The target is human Neuralized-like protein 4 (NEURL4).

Target sequence: TLEFLENHGKNILLSNGNRTATRVASYNQGIVVINQPLVPQLLVQVRIDFLNRQWTSSLVLGVITCAPERLNFPASACALKRAAWLLRGRGVFHNGLKICEKFGPNLDTCPEGTILGLRLDSSGGLHLHVNGVDQGVAVPDVPQPCHALVDLYGQCEQVTIVNP

Starting minibinder sequence: SKYRVTIEVEGDPRALKRVALMIRWIAEKLGLKVEIEVKDGKLRITIEGLSEELAKELAEYLKLLAEDWGLKVEVKIEES

Predicted starting complex, target first:
């Protein structure tokens, strides 16, 4: 069963059998990680439950390629300088470097109820899904094992793991 | 002025192939020209036309990328 790991950002409260993550303070310290690594047949999906539009930026979505259980998370995912492939706004980031200016929809404008998905294809390509629609390959080859990551940043105050 | 980053990477042949493809893809996304060749069992990757600041940033980035794949890497930056 997919759940968020107990190792998470310090402003996160887990609920709903660890399938719901809520950022209960501030605008950051909201990193959560899915407990199972991605495999080609696994689609990990989260629904945006609550947004606070007073902030300008929203959630970050991506993967980490290091073991997540005892990792010390920074205040935001974009500060990860190792082992991270991230989608933020329309950009793709790896280890702090923006490598693609424009991929998929703008995550900063996704409304409440949006379902965002991540999966690997058979070549190790990382795909983004938005409301069931495959947006294509964000990163063509991600080292495995890797785990899906969500940073409940800025606008994004709650997400829930949902089944495909 | 323009700078060149050269990296030489060695290790498992399958990882070398994957890193080469990833670096070519990244260079394409950044609008950079990349040359990739195999020499003496090592992968040599050269990227030219860089500002000094980008060359330094890219050199460190590529070093860490290769190391994430378990590869041994050496990097140099030269003015071209």
């Amino acid at each position: 069963t997919l759940e968020f790991l107990e190792n998470h950002g310090k402003n996160i409260l887990l609920s709903n059998g660890n399938r719901t993550a809520t950022r209960v303070a501030s605008y950051n310290q909201g990193i959560v990680v899915i407990n199972q690594p991605l495999v080609p047949q696994l689609l990990v999906q989260v629904r945006i439950d609550f947004l606070n539009r007073q902030w300008t930026s929203s959630l970050v979505l991506g993967v980490i390629t290091c073991a997540p259980e005892r990792l010390n998370f920074p205040a935001s995912a974009c500060a990860l300088k190792r082992a991270a492939w991230l989608l933020r706004g329309r950009g793709v980031f790896h280890n702090g470097l923006k490598i693609c200016e424009k991929f998929g929809p703008n995550l900063d404008t996704c409304p409440e109820g949006t379902i965002l998905g991540l999966r690997l294809d058979s070549s190790g390509g990382l795909h983004l899904h938005v409301n069931g629609v495959d947006q294509g390959v964000a990163v063509p080859d991600v080292p495995q094992p890797c785990h899906a990551l969500v940073d409940l940043y800025g606008q994004c105050e709650q997400v829930t793991i949902v089944n495909p | 002025s323009k700078y060149r980053v050269t990296i030489e990477v060695e290790g498992d042949p399958r990882a070398l192939k994957r890193v080469a493809l990833m670096i070519r893809w990244i260079a394409e996304k950044l609008g950079l020209k990349v040359e990739i060749e195999v020499k003496d069992g090592k992968l040599r990757i050269t990227i030219e036309g860089l500002s000094e600041e980008l060359a330094k940033e890219l050199a460190e980035y590529l070093k860490l990328l290769a190391e994430d794949w378990g590869l041994k890497v050496e990097v140099k930056i030269e003015e071209s």

Every structure and binding outcome here is predicted from a modeled interface rather than measured.

## Design 1: K2R, R14E

With K2R and R14E, the design ranks about the same as the start, which remains the running best. Binder position 2 lies in a loop and position 14 in helix 1, and neither holds a steady target contact before or after substitution. New contacts appear elsewhere, including a salt bridge from binder E67 to target R82, but bring no net predicted gain.

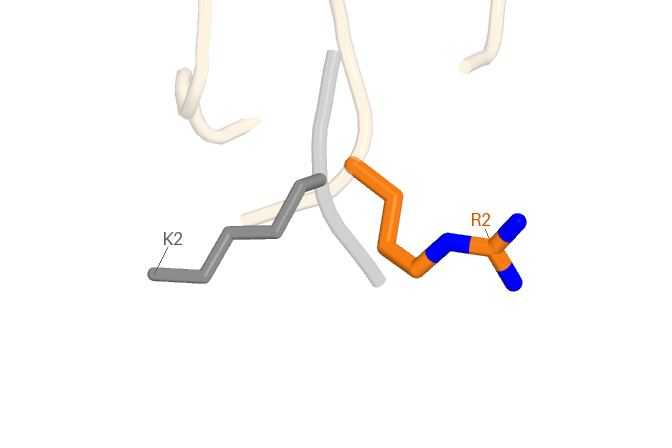
K2R, with no target residue near enough to draw; close-ups show the old side chain in gray, the new one in orange and target residues in blue. In every panel, a dashed line is a polar contact in that particular model; some don't hold up in repeat predictions, and the text doesn't count them.

## Design 2: R14E, I26V

R14E paired with I26V is predicted to stabilize the complex slightly, and both substitutions enter the running best. Binder position 14 still has no steady partner. In helix 1, the smaller V26 retains the hydrophobic contact that isoleucine makes with target I99, while binder M22 loses touch with target W85. These contacts do not explain the gain.

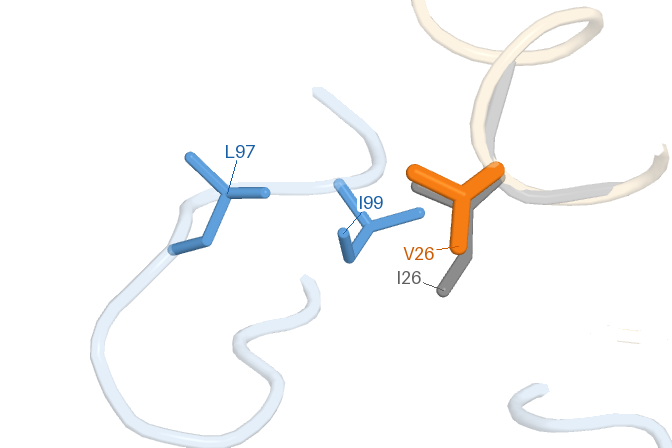
I26V beside target L97 and I99.

## Design 3: L21R, V26I

L21R and V26I leave the ranking essentially unchanged and are not kept. In helix 1, binder L21 has no steady contact, whereas R21 forms a salt bridge with target D141. The restored I26 only grazes target W85 and I99. An exposed ion pair may gain little over interactions with water, although the effects of the two substitutions cannot be separated.

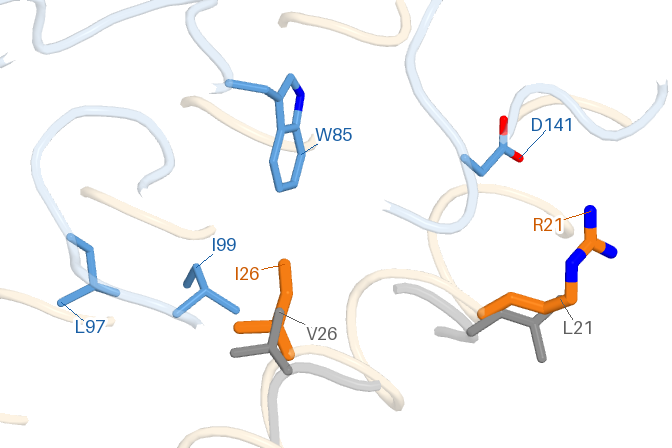
V26I and L21R with target W85, L97, I99 and D141.

## Design 4: R18Y, M22L, V26I

Combining R18Y, M22L and V26I gives a comparable predicted binder, so the running best stands. In helix 1, binder Y18 trades arginine's salt bridge with target D141 for a hydrogen bond to that residue's backbone, and rests against target D141 and P143. Binder L22 meets target W85 instead of P140 and D141, while position 26 stays against target I99. The new aromatic contacts may roughly offset those given up.

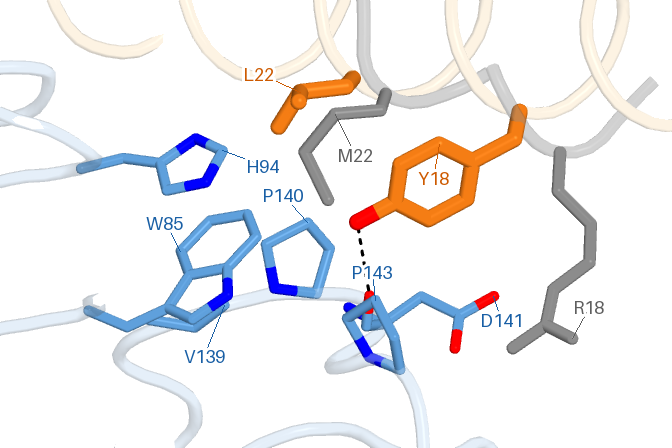
M22L and R18Y with target W85, H94, V139, P140, D141 and P143.

## Design 5: M22W, V26I

M22W with V26I ranks slightly higher and becomes the running best, which now differs from the start by R14E and M22W. Binder M22 lies against target loop residues P140 and D141. The larger W22 reaches from V139 and P140 in that loop to the target's strand residues H94 and I99, and binder position 26 keeps its contact with I99. A broad indole ring plausibly suits this largely nonpolar patch, though M22W is not tested alone.

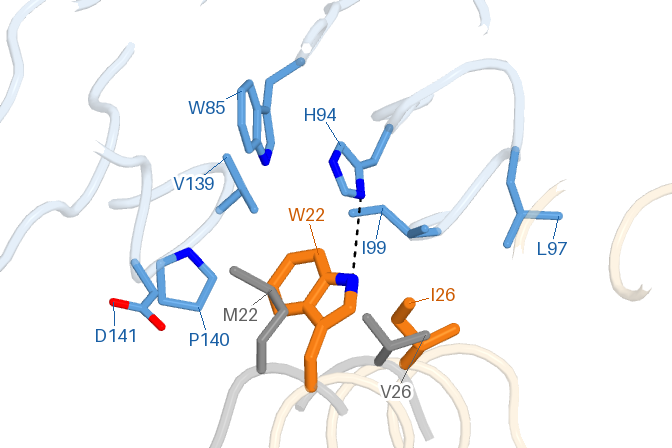
M22W and V26I among target W85, H94, L97, I99, V139, P140 and D141.

## Design 6: W22M, I23L

W22M and I23L together are expected to hurt, and neither is carried forward. Binder M22 contacts only target W85, giving up tryptophan's reach across target H94, I99, V139 and P140. Its helix 1 neighbor, position 23, has no steady target contact as either isoleucine or leucine. Reduced coverage at position 22 could account for the decline, which comes despite a new contact between binder K29 and target C100.

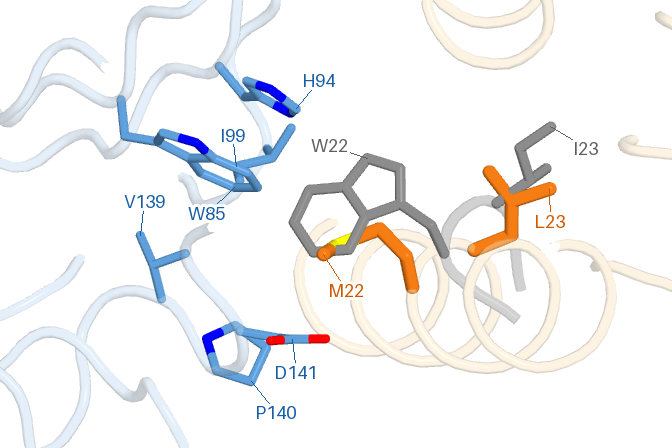
W22M and I23L with target W85, H94, I99, V139, P140 and D141.

## Design 7: W22M, D68N

The design carrying W22M and D68N ranks far lower and is set aside. In the running best, D68 on binder helix 2 forms a salt bridge with target R82. Asparagine has a similar shape but no charge, so losing that attraction may compound the removal of tryptophan. The binder cannot be placed reliably on the target, however, and its new contacts are unknown.

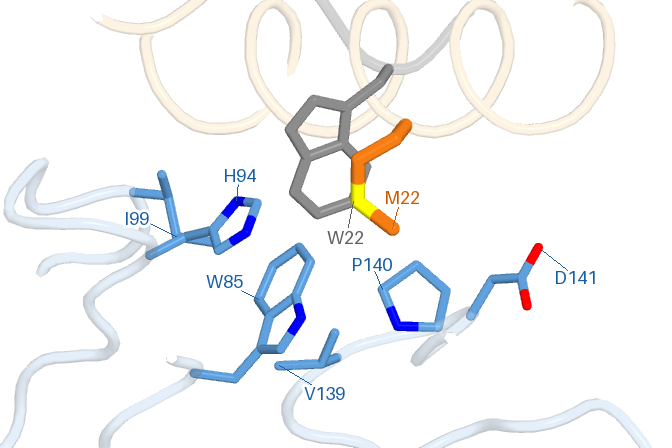
W22M in design 7, with target W85, H94, I99, V139, P140 and D141.

## Design 8: W22M, K29R

W22M plus K29R yields a poorer predicted binder, leaving the running best in place. Binder M22 sits against target W85, P140 and D141 but lacks tryptophan's contacts with H94, I99 and V139. Farther along helix 1, binder K29 only brushes target I99, whereas R29 lies against target C100. This contact may be too little to replace those of the indole, but arginine's own effect is unresolved.

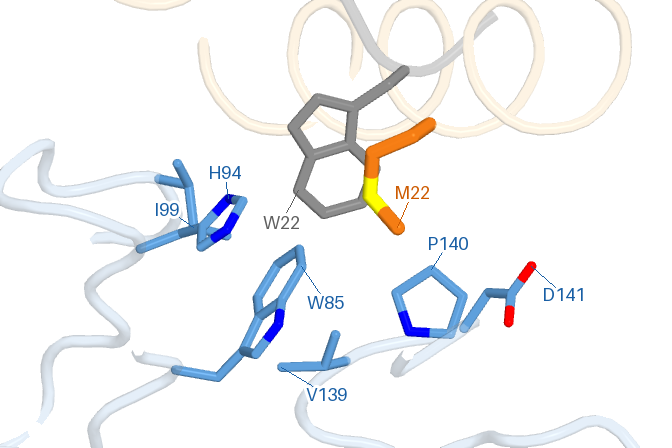
W22M in design 8, with target W85, H94, I99, V139, P140 and D141.

## Design 9: W22M, D68M

W22M and D68M are predicted to destabilize the complex greatly and are not retained. No dependable binding geometry emerges, so new contacts cannot be assigned. Methionine at binder position 68, like asparagine, cannot form aspartate's salt bridge with target R82. Both results fit a preference for a carboxylate here, with the caveat that both designs also remove binder W22.

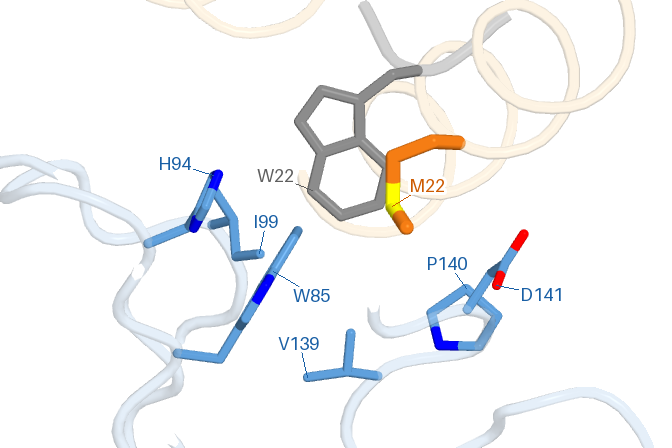
W22M in design 9, with target W85, H94, I99, V139, P140 and D141.

## Design 10: W22M, L64W

With W22M and L64W, the design ranks far below the running best and is dropped. L64, on binder helix 2, makes only glancing contact with target K81 beforehand. A bulky indole may be hard to accommodate there, but the modeled placement of the new binder is too uncertain to establish a clash or any other cause.

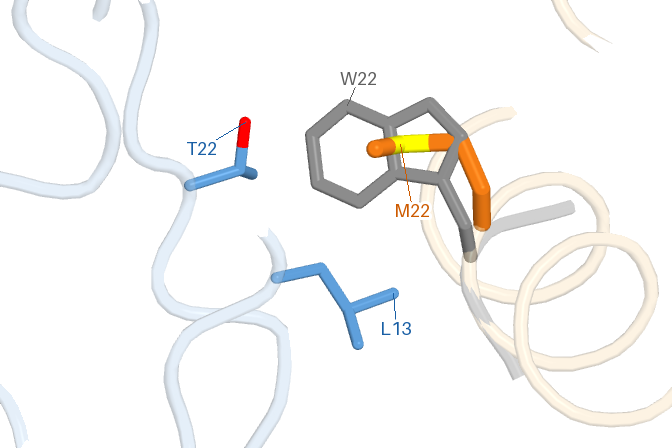
W22M with the old binder laid onto the new pose, beside target L13 and T22.

## Design 11: W22M, L58I

W22M combined with L58I gives a better predicted binder, and both are adopted into the running best. Binder M22 exchanges tryptophan's contacts for target W85, P140 and D141. In helix 2, binder L58 skims target L97, whereas I58 has no steady target contact.

The binder also shifts on the target. Its K29 settles against target I99 as its I26 leaves that residue, and its L65 meets target H94. Binder D68 swaps the salt bridge with target R82 for a hydrogen bond to target T65. Since M22 has the same partners in the lower-ranked design 8, those contacts alone do not explain the gain. One possibility is that the β-branched isoleucine alters how the helices sit, although L58I is not tested by itself.

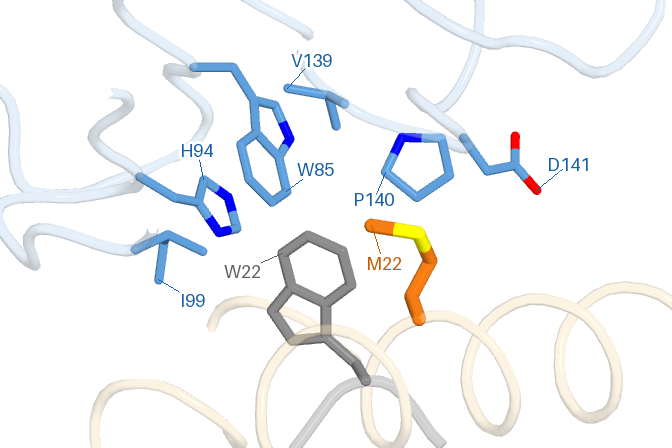
W22M in design 11, with target W85, H94, I99, V139, P140 and D141.

## Design 12: I58L, L64M

I58L and L64M are expected to hurt substantially, and the running best is unchanged. Binder L58 again grazes target L97. M64 lies against target K81 and R82, where L64 only brushes K81 and N95. Meanwhile, binder K29, L65 and D68 lose their respective contacts with target I99, H94 and T65. The contacts gained in design 11 are thus undone, which may outweigh the closer fit of methionine.

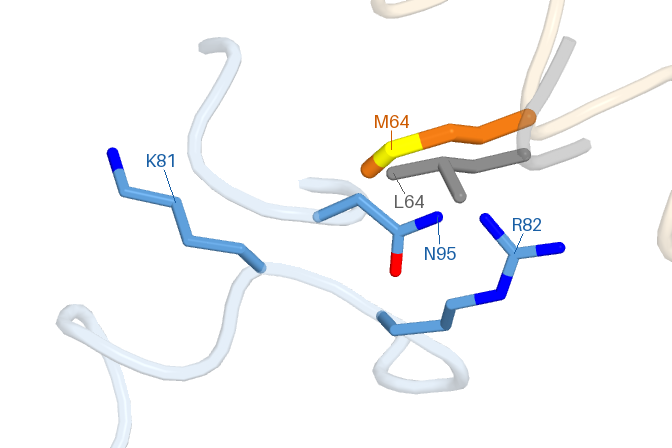
L64M beside target K81, R82 and N95.

## Design 13: W25F, I58L

W25F with I58L makes a much poorer predicted binder and is not kept. In helix 1, binder W25 spans target W85, I99 and P140, while the smaller F25 reaches only P140. Binder L58 regains its light touch on target L97, and the contacts of binder K29 with target I99 and binder L65 with target H94 disappear. Phenylalanine may be too small to bridge the target's strands and loop, but the reversion at position 58 could also drive the loss.

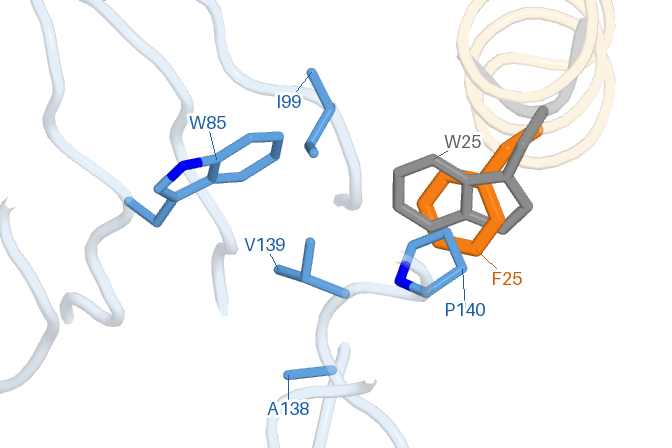
W25F with target W85, I99, A138, V139 and P140.

## Design 14: M22L, I58L

The pairing of M22L and I58L ranks far lower and is discarded. Binder L22 keeps target W85 but loses P140 and D141, suggesting that branched leucine follows the loop less readily than flexible methionine. Binder L58 skims target L97, and binder K29, L65 and D68 lose the same contacts as in design 12. Because M22L is also part of the neutral design 4, it cannot be assumed to cause so large a drop alone.

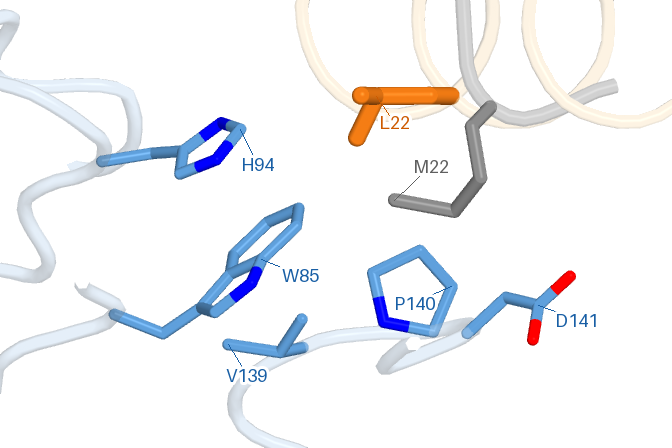
M22L with target W85, H94, V139, P140 and D141.

## Design 15: I58L, L65W

I58L and L65W are predicted to destabilize the complex, so neither is adopted. In helix 2, binder W65 keeps leucine's contact with target H94 and adds target W85, while binder L58 lightly meets target L97. Binder D68, however, loses target T65 and A83, and binder K29 loses target I99. The added aromatic surface apparently does not make up for the rearrangement elsewhere.

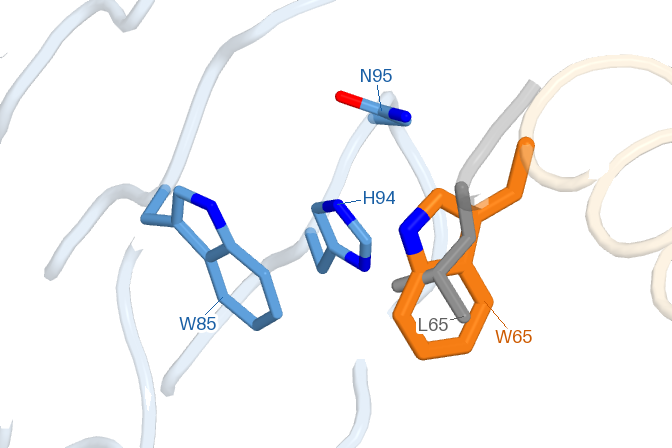
L65W beside target W85, H94 and N95.

## Overall best design

Design 11 is the overall best: SKYRVTIEVEGDPEALKRVALMIRWIAEKLGLKVEIEVKDGKLRITIEGLSEELAKEIAEYLKLLAEDWGLKVEVKIEES

It ranks far higher than the start, and its interface is predicted with moderate confidence. Only R14E and L58I distinguish it from the starting sequence, since binder positions 22 and 26 return to their original residues. Neither substituted side chain contacts the target steadily, so the predicted benefit is probably indirect.

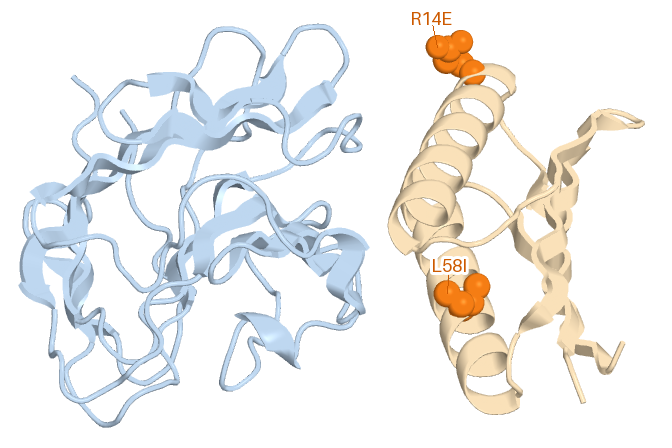
The whole final complex, with the target in pale blue, the binder in pale orange and the side chains that differ from the start as orange spheres.

## What the predictions favor

On binder helix 1, the predictions favor a positive R18 opposite target D141 and long or broad nonpolar side chains over target W85, I99 and P140. Binder M22 and W25 provide this coverage, with K29 also resting on target I99. Tryptophan is accommodated at position 22 as well, in a design containing L58.

On helix 2, the favored interface uses binder Y61 to hydrogen-bond with target H94 and lie across H94, N95 and L97. Nonpolar binder L65 also meets target H94, and aromatic binder W69 covers target D141, V142 and P143. Y61 and W69 are never varied, so their roles rest on modeled contacts alone. Aspartate appears preferred at binder position 68, where it can pair with target R82 or hydrogen-bond to target T65.

The predictions also favor keeping binder I58, as every design that reverts it ranks lower. They argue for caution with uncharged residues at position 68, larger residues at 64 or 65, and a smaller ring at 25, although each is tested only alongside another substitution. An added salt bridge or a larger contact surface is no guarantee of better predicted binding when contacts elsewhere on the two helices are lost.